Mutating a nanobody against Streptomyces aspartate kinase

Target sequence, from Streptomyces aspartate kinase: MEQAKITDIAQDRSEAKITLIGVPTKPSVTGQILRALAVSGLVVGTISQSTNRSADDRIDITFTVPNKLGWRAMTQLMNLRTAFDFDDVLFDDHIGRVSLRGFGMRADPGVLAKFCETLARHRISIDLITTSELQISAVCHDSRLTEAVRALSAAFQLPAVSEPKVPAELGR

Starting nanobody (VHH) sequence: QLQLVESGGGLVQAGGSLRLSCTASGSTSSMGWFRQGPGKEREFVAVINLRRGKIYYVDSVKGRFTISRDNAKNTLYLQMNSLKSEDTAVYYCAALPRGSTPPLYWGKGTRVTVSS

Residues are numbered sequentially along each chain, not by an antibody scheme. The site on the target includes a helical face bearing Trp71, Met74, Met78 and Asn79, and a strand and loop running from Asp88 to Ile95. The helix offers a largely hydrophobic surface, while Asp92, Asp93 and nearby Asp142 make the other part acidic.

All structures and binding changes here reflect a model's assessment of each predicted interface, not measurements. Each candidate is made from the best design so far, the incumbent, and compared with it.

1. What does S100P+T101N do, given that the binder's Ser100 only grazes target Asp92 and its Thr101 rests on target Leu90? Predicted affinity increases greatly, and the candidate becomes the incumbent. Pro100 lies against target His141, while Asn101 hydrogen-bonds to target Lys17 and, through its backbone, to Asp92. Proline may stiffen the loop while the amide suits these polar neighbors, but neither mutation can be credited alone.

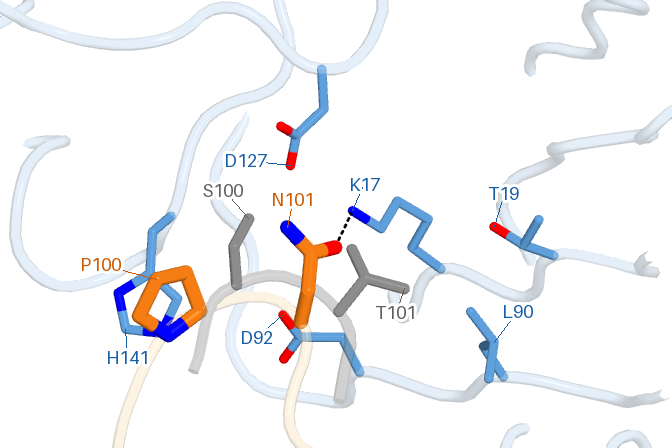
S100P+T101N is shown near target Lys17, Leu90, Asp92 and His141, with old side chains gray, new ones orange and target residues blue. Throughout, dashed lines are the polar contacts of just the one model drawn; a bond that most other predictions lack is treated as absent in the text.

2. The binder's Asn49 hydrogen-bonds to target His94, and its Gly53 brushes target Glu169 and Leu170. How does N49Y+G53Y fare? It is strongly disfavored by the calculation, and the incumbent stays. The model cannot place this candidate reliably, so there are no new contacts to read. Crowding by two large rings is one possible cause.

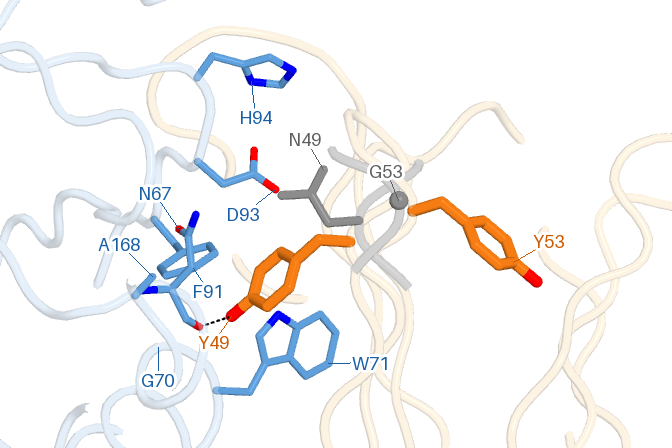
N49Y+G53Y is shown with target Asn67, Trp71, Asp93 and His94.

3. What follows from K54A+P103R, when the binder's Lys54 leans on target Pro167 and its Pro103 has no lasting partner? Predicted affinity is essentially unchanged, so the pair is not carried forward. Arg103 forms a salt bridge with target Asp88, and Ala54 makes no consistent contact. The two effects could cancel, or both could be small.

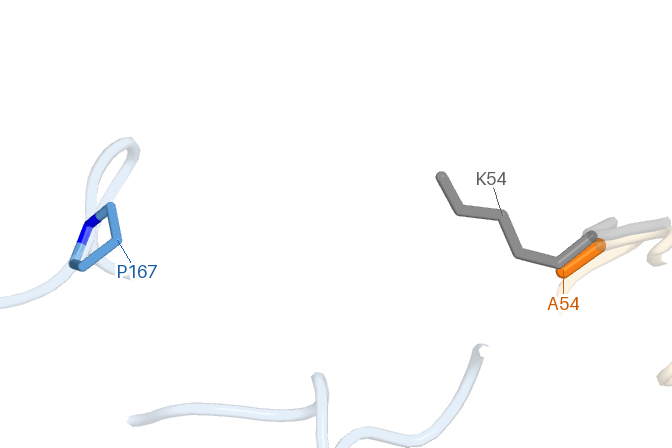
K54A is shown beside target Pro167.

4. The binder's Arg51 touches target His94 and forms a salt bridge with Asp142, its Gly53 skims target Glu169 and Leu170, and its Pro102 sits against target Asp92. What comes of R51Y+G53N+P102V? The candidate outperforms the incumbent in silico and replaces it. Tyr51 packs against target His94 and Asp142 and hydrogen-bonds to the latter, Val102 makes a backbone-to-backbone hydrogen bond with target Phe91, and Asn53 has no regular partner. The binder's Arg52 also gains a salt bridge to target Asp93. Valine has the backbone NH that proline lacks, which may help it pair with the strand, though the three effects are not separated here.

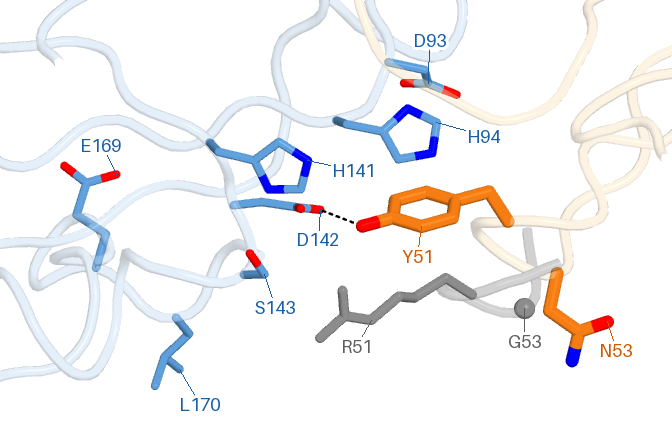
R51Y+G53N is shown with target His94, Asp142, Glu169 and Leu170.

5. Does K54A matter on its own, now that the binder's Lys54 has no persistent contact with the target? The mutation is computed to be favorable and joins the incumbent. Ala54 has no lasting contact either. Elsewhere, the binder's Arg42 gains packing against target Asn79, while its Phe34 leaves target Trp71 and Thr75. The local contacts do not explain the gain, which may be indirect.

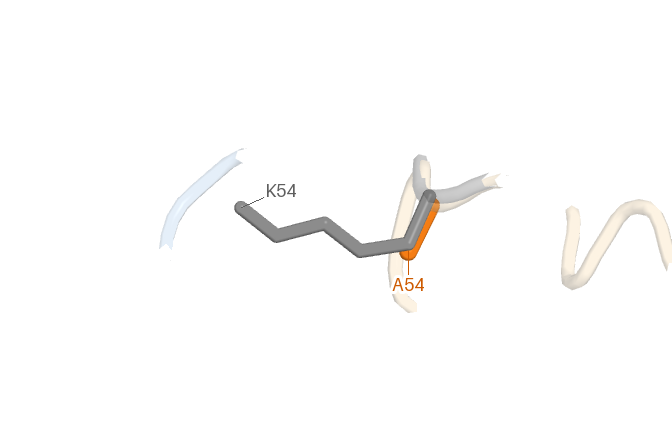
K54A is shown with no target residue near enough to draw.

6. The binder's Pro103 now rests against target Leu90. What happens with P103M? Predicted affinity decreases sharply, and proline is kept. Met103 still meets Leu90, but the binder's Phe34 and Arg42 lose their packing against target Met78, and Arg42 also against target Asn79. Proline's rigidity may hold the loop in a shape that seats the rest of the nanobody.

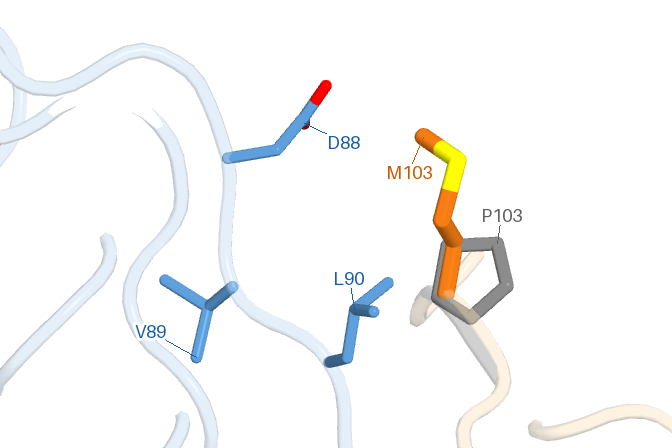
P103M is shown with target Asp88, Val89 and Leu90.

7. How does M31F+V47L play out at target Trp71, which the binder's Met31 grazes and its Val47 packs against? It is predicted to diminish binding greatly and is dropped. Leu47 still contacts Trp71 and Phe31 finds no stable partner, while the binder's Phe44 loses Trp71 and its Phe34 loses target Met78. Added bulk at either position may disturb the fit against the helix.

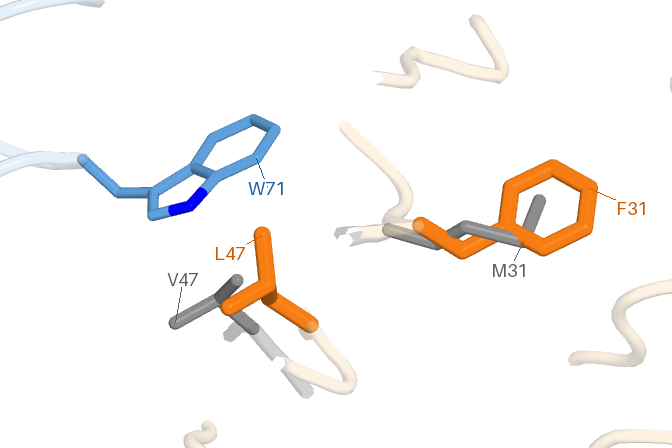
M31F+V47L is shown around target Trp71.

8. The binder's Arg52 forms a salt bridge with target Asp93 and hydrogen-bonds to the target backbone at Arg13, Glu15, Asp93 and Ile95. Its Pro100 lightly touches target Phe91, Asp92 and His94, and its Val102 pairs with the Phe91 backbone. What is the effect of R52L+P100G+V102P? The candidate underperforms in silico by a wide margin and is set aside. The nanobody shifts, with Leu52 against target Arg13 and Asn67, Gly100 lacking a steady partner and Pro102 scarcely reaching Phe91. Lost hydrogen bonds at 52 and 102 are plausible causes, as is a looser loop.

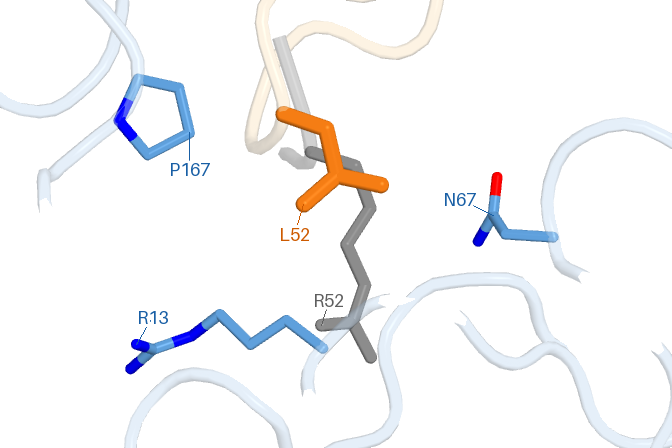
R52L is shown with target Arg13, Asn67 and Pro167, the old binder overlaid on the new pose.

9. What about M31V, where the binder's methionine only just reaches target Trp71? The calculation is about neutral, and Met31 stays. Val31 has the same marginal contact, suggesting that this position contributes little directly. The binder's Arg42 stops packing against target Asn79 at no evident cost.

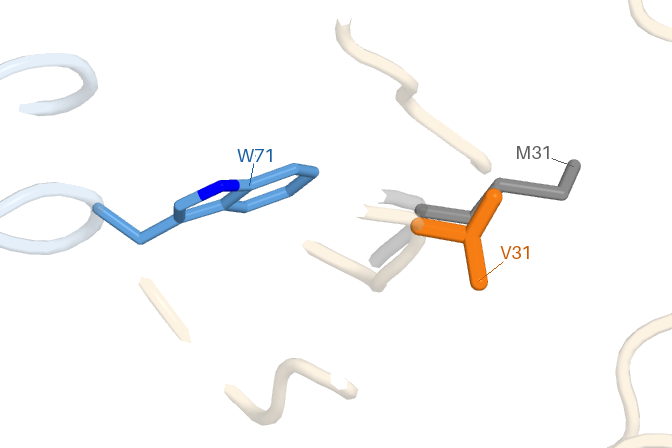
M31V is shown next to target Trp71.

10. The binder's Gly32 brushes target Trp71, and its Ile55 has no consistent contact. Its Asn101 hydrogen-bonds to target Lys17 and Asp92 and pairs with the Phe91 backbone. Where does G32Y+I55S+N101M lead? It is computed to be highly unfavorable and is discarded. No trustworthy binding arrangement emerges. Methionine cannot reproduce the amide's hydrogen bonds, but the other two mutations could also upset the nanobody's own structure.

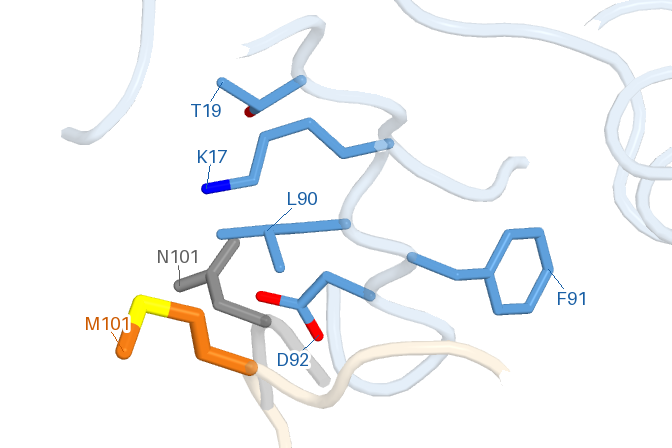
N101M is shown with target Lys17, Phe91 and Asp92, the variant overlaid on the earlier design's pose.

11. The binder's Tyr56 lies against target Lys68, its Asn101 bonds to target Lys17, Phe91 and Asp92, and its Leu104 covers target Trp71 and Met74. How does Y56F+N101R+L104Y compare? Predicted affinity decreases steeply, leaving the incumbent in place. Phe56 keeps Lys68 and adds target Glu169, while Tyr104 trades Trp71 for target Met78. Arg101 keeps the backbone pairing and reaches target Thr19 and Leu90, but gives up Lys17 and Asp92. Those lost bonds, or the lost tryptophan contact, may account for the drop.

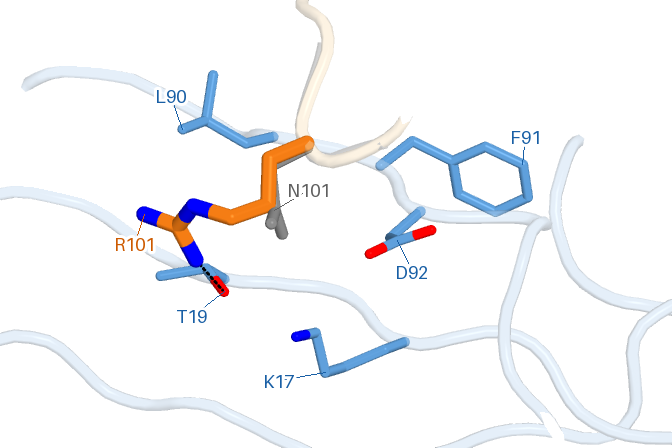
N101R is shown with target Lys17, Thr19, Leu90, Phe91 and Asp92.

12. The binder's Tyr51 packs against target Asp93, His94 and Asp142 and hydrogen-bonds to Asp142. What if Y51R restores the starting residue? The reversal is heavily disfavored by the calculation, so tyrosine remains. Arg51 regains the Asp142 salt bridge and hydrogen-bonds to His94 and the Asp93 backbone. However, the binder's Arg52 loses its bond to target Glu15, and its Arg42 loses packing on the target helix. In this background, the ring's shape seems to count for more than a complementary charge.

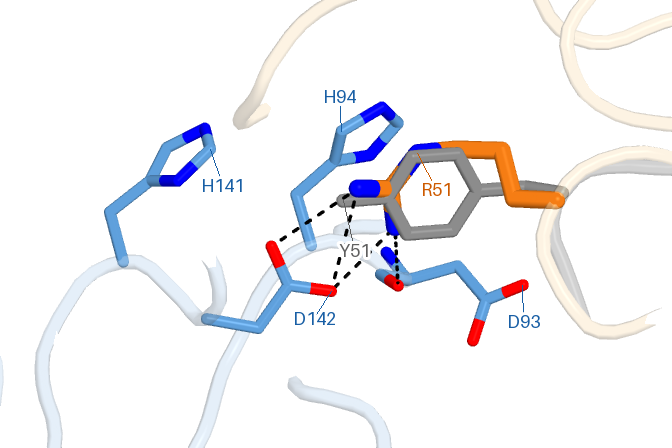
Y51R is shown with target Asp93, His94, His141 and Asp142.

13. What does I55T+N101T+V102E bring, when the binder's Ile55 has no regular partner, its Asn101 bonds to target Lys17 and Asp92, and both Asn101 and Val102 pair with the target's Phe91 backbone? The combination is predicted to diminish binding severely and is not kept. Its placement is too uncertain to assign contacts. Glutamate may be repelled by the acidic strand, and threonine may be too short to replace the amide.

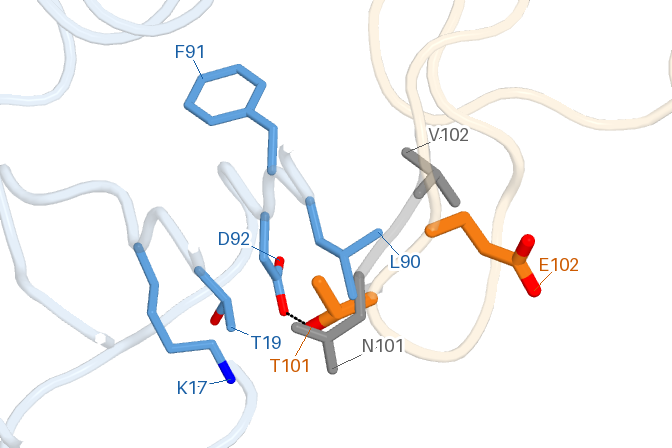
N101T+V102E is shown with target Lys17, Leu90, Phe91 and Asp92.

14. The binder's Arg52 engages target Asp93 and the surrounding backbone, while its Ala95 grazes target Trp71. How does R52L+A95M do? It falls far below the incumbent in silico and is dropped. Leu52 packs only against target Asn67, and Met95 still hardly reaches Trp71. Losing arginine's polar network is the likelier cause, although a cost from methionine cannot be excluded.

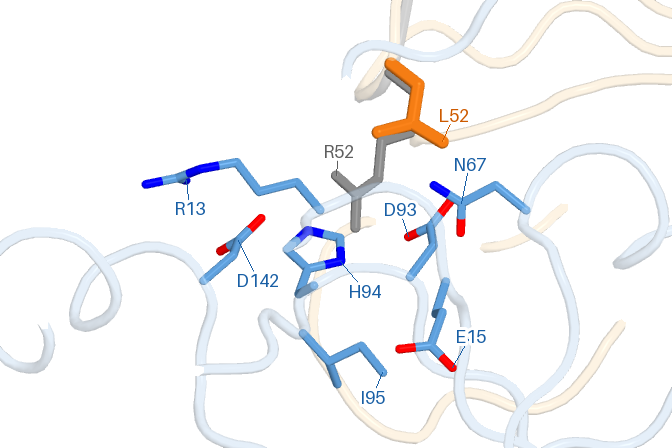
R52L is shown with target Arg13, Glu15, Asn67, Asp93 and Ile95.

15. What does R52W do to the binder, replacing the arginine that bonds to target Arg13, Glu15, Asp93 and Ile95? Predicted affinity decreases greatly, and Arg52 is retained. Trp52 packs against target Arg13, Asp93, Asp142 and Val166 and keeps a hydrogen bond to the Asp93 backbone. Broad packing apparently cannot replace a charged group that donates hydrogen bonds in several directions.

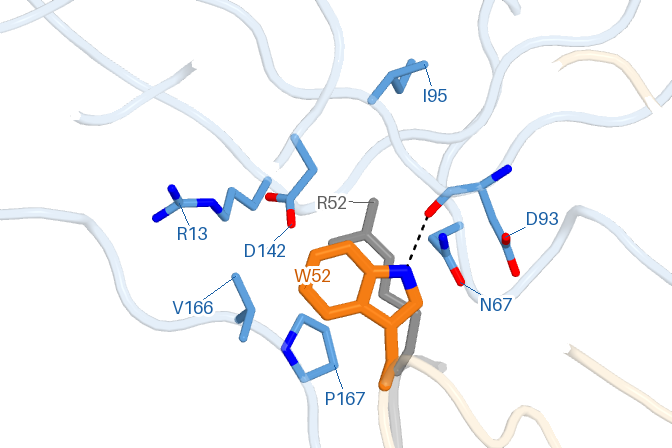
R52W is shown with target Arg13, Asp93, Asp142 and Val166.

16. The binder's Val102 meets target Phe91 backbone to backbone. What is the result of V102W? It is computed to be very unfavorable, so valine stays. The backbone bond survives, but the binder's Phe34 moves from target Met78 to Trp71 and Thr75, and its Arg42 loses packing on the helix. The large ring gains no contact of its own and may alter how the nanobody sits.

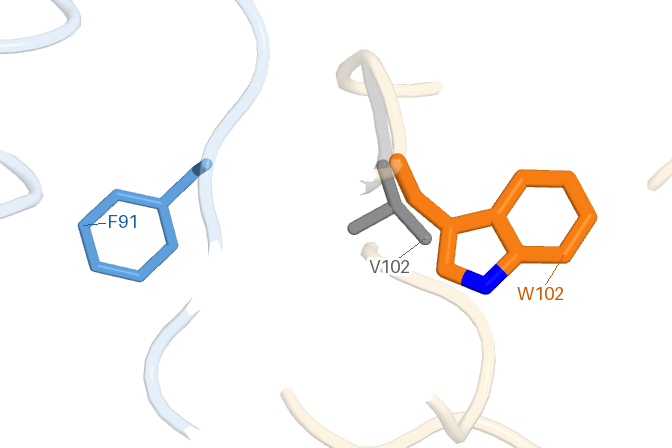
V102W is shown beside target Phe91.

17. How does P100T+V102T turn out, given that the binder's Pro100 skims target Phe91, Asp92 and His94 and its Val102 pairs with the Phe91 backbone? The candidate greatly underperforms in silico, and the incumbent stands. Thr100 packs against Asp92 and His94, and Thr102 keeps the backbone bond, yet the binder's Phe34 and Arg42 again lose packing against target Met78. A change in the loop's preferred shape may outweigh the added local contact.

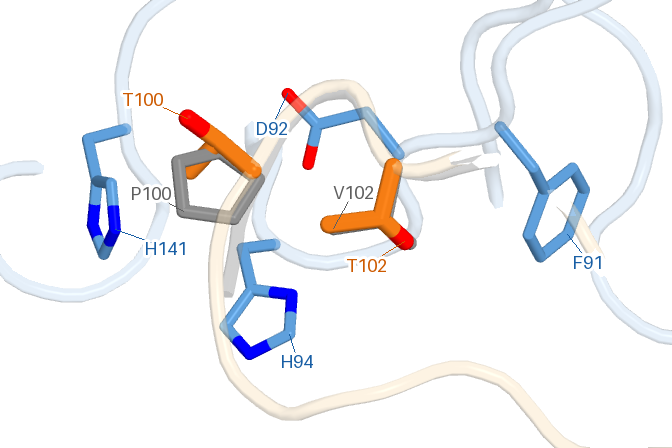
P100T+V102T is shown with target Phe91, Asp92, His94 and His141.

The best design overall is candidate 5, which carries R51Y+G53N+K54A+S100P+T101N+P102V. Its predicted affinity is far above that of the start, and its interface is modelled with confidence.

Final sequence: QLQLVESGGGLVQAGGSLRLSCTASGSTSSMGWFRQGPGKEREFVAVINLYRNAIYYVDSVKGRFTISRDNAKNTLYLQMNSLKSEDTAVYYCAALPRGPNVPLYWGKGTRVTVSS

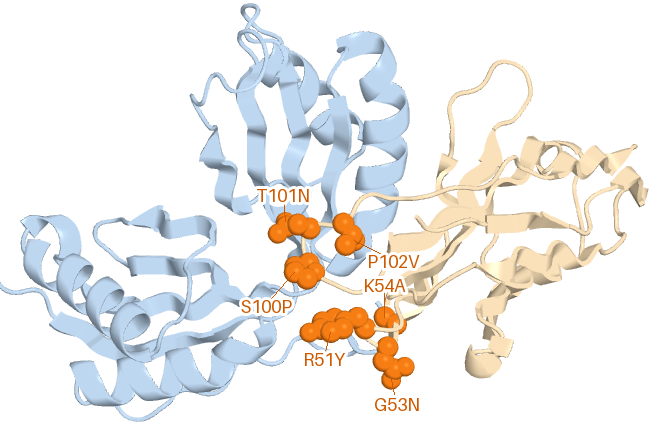
The whole final complex is shown with the target pale blue, the binder pale orange and the side chains that differ from the start as orange spheres.

At the target's acidic patch around Asp93 and Asp142, the predictions favor a binder with tyrosine at 51 and arginine at 52, supported by a hydrogen bond from Asn49. Single mutations back both choices. Positive charge appears useful where it also reaches the target backbone, as at 52, whereas position 51 does better with a ring that packs and hydrogen-bonds.

Along the target strand, they favor the binder loop Pro100, Asn101, Val102 and Pro103. Its prolines flank two residues that pair with the backbone of target Phe91, with an amide at 101 for target Lys17 and Asp92 and a compact nonpolar side chain at 102.

On the helix, the favored design surrounds target Trp71 with the binder's hydrophobic Phe44, Val47, Leu96 and Leu104, and target Met78 with its Phe34, Arg42 and Trp106. Reduced packing at Met78 accompanies many of the large predicted losses, though not all. Away from direct contact, alanine is preferred to lysine at binder position 54 in the final background.

The predictions argue against replacing the binder's Tyr51 or Arg52, and against tryptophan at 102 or methionine at 103. More tentatively, since these mutations came in groups, they also discourage removing Asn101 or Pro100, placing an acid at 102, and adding bulk around target Trp71.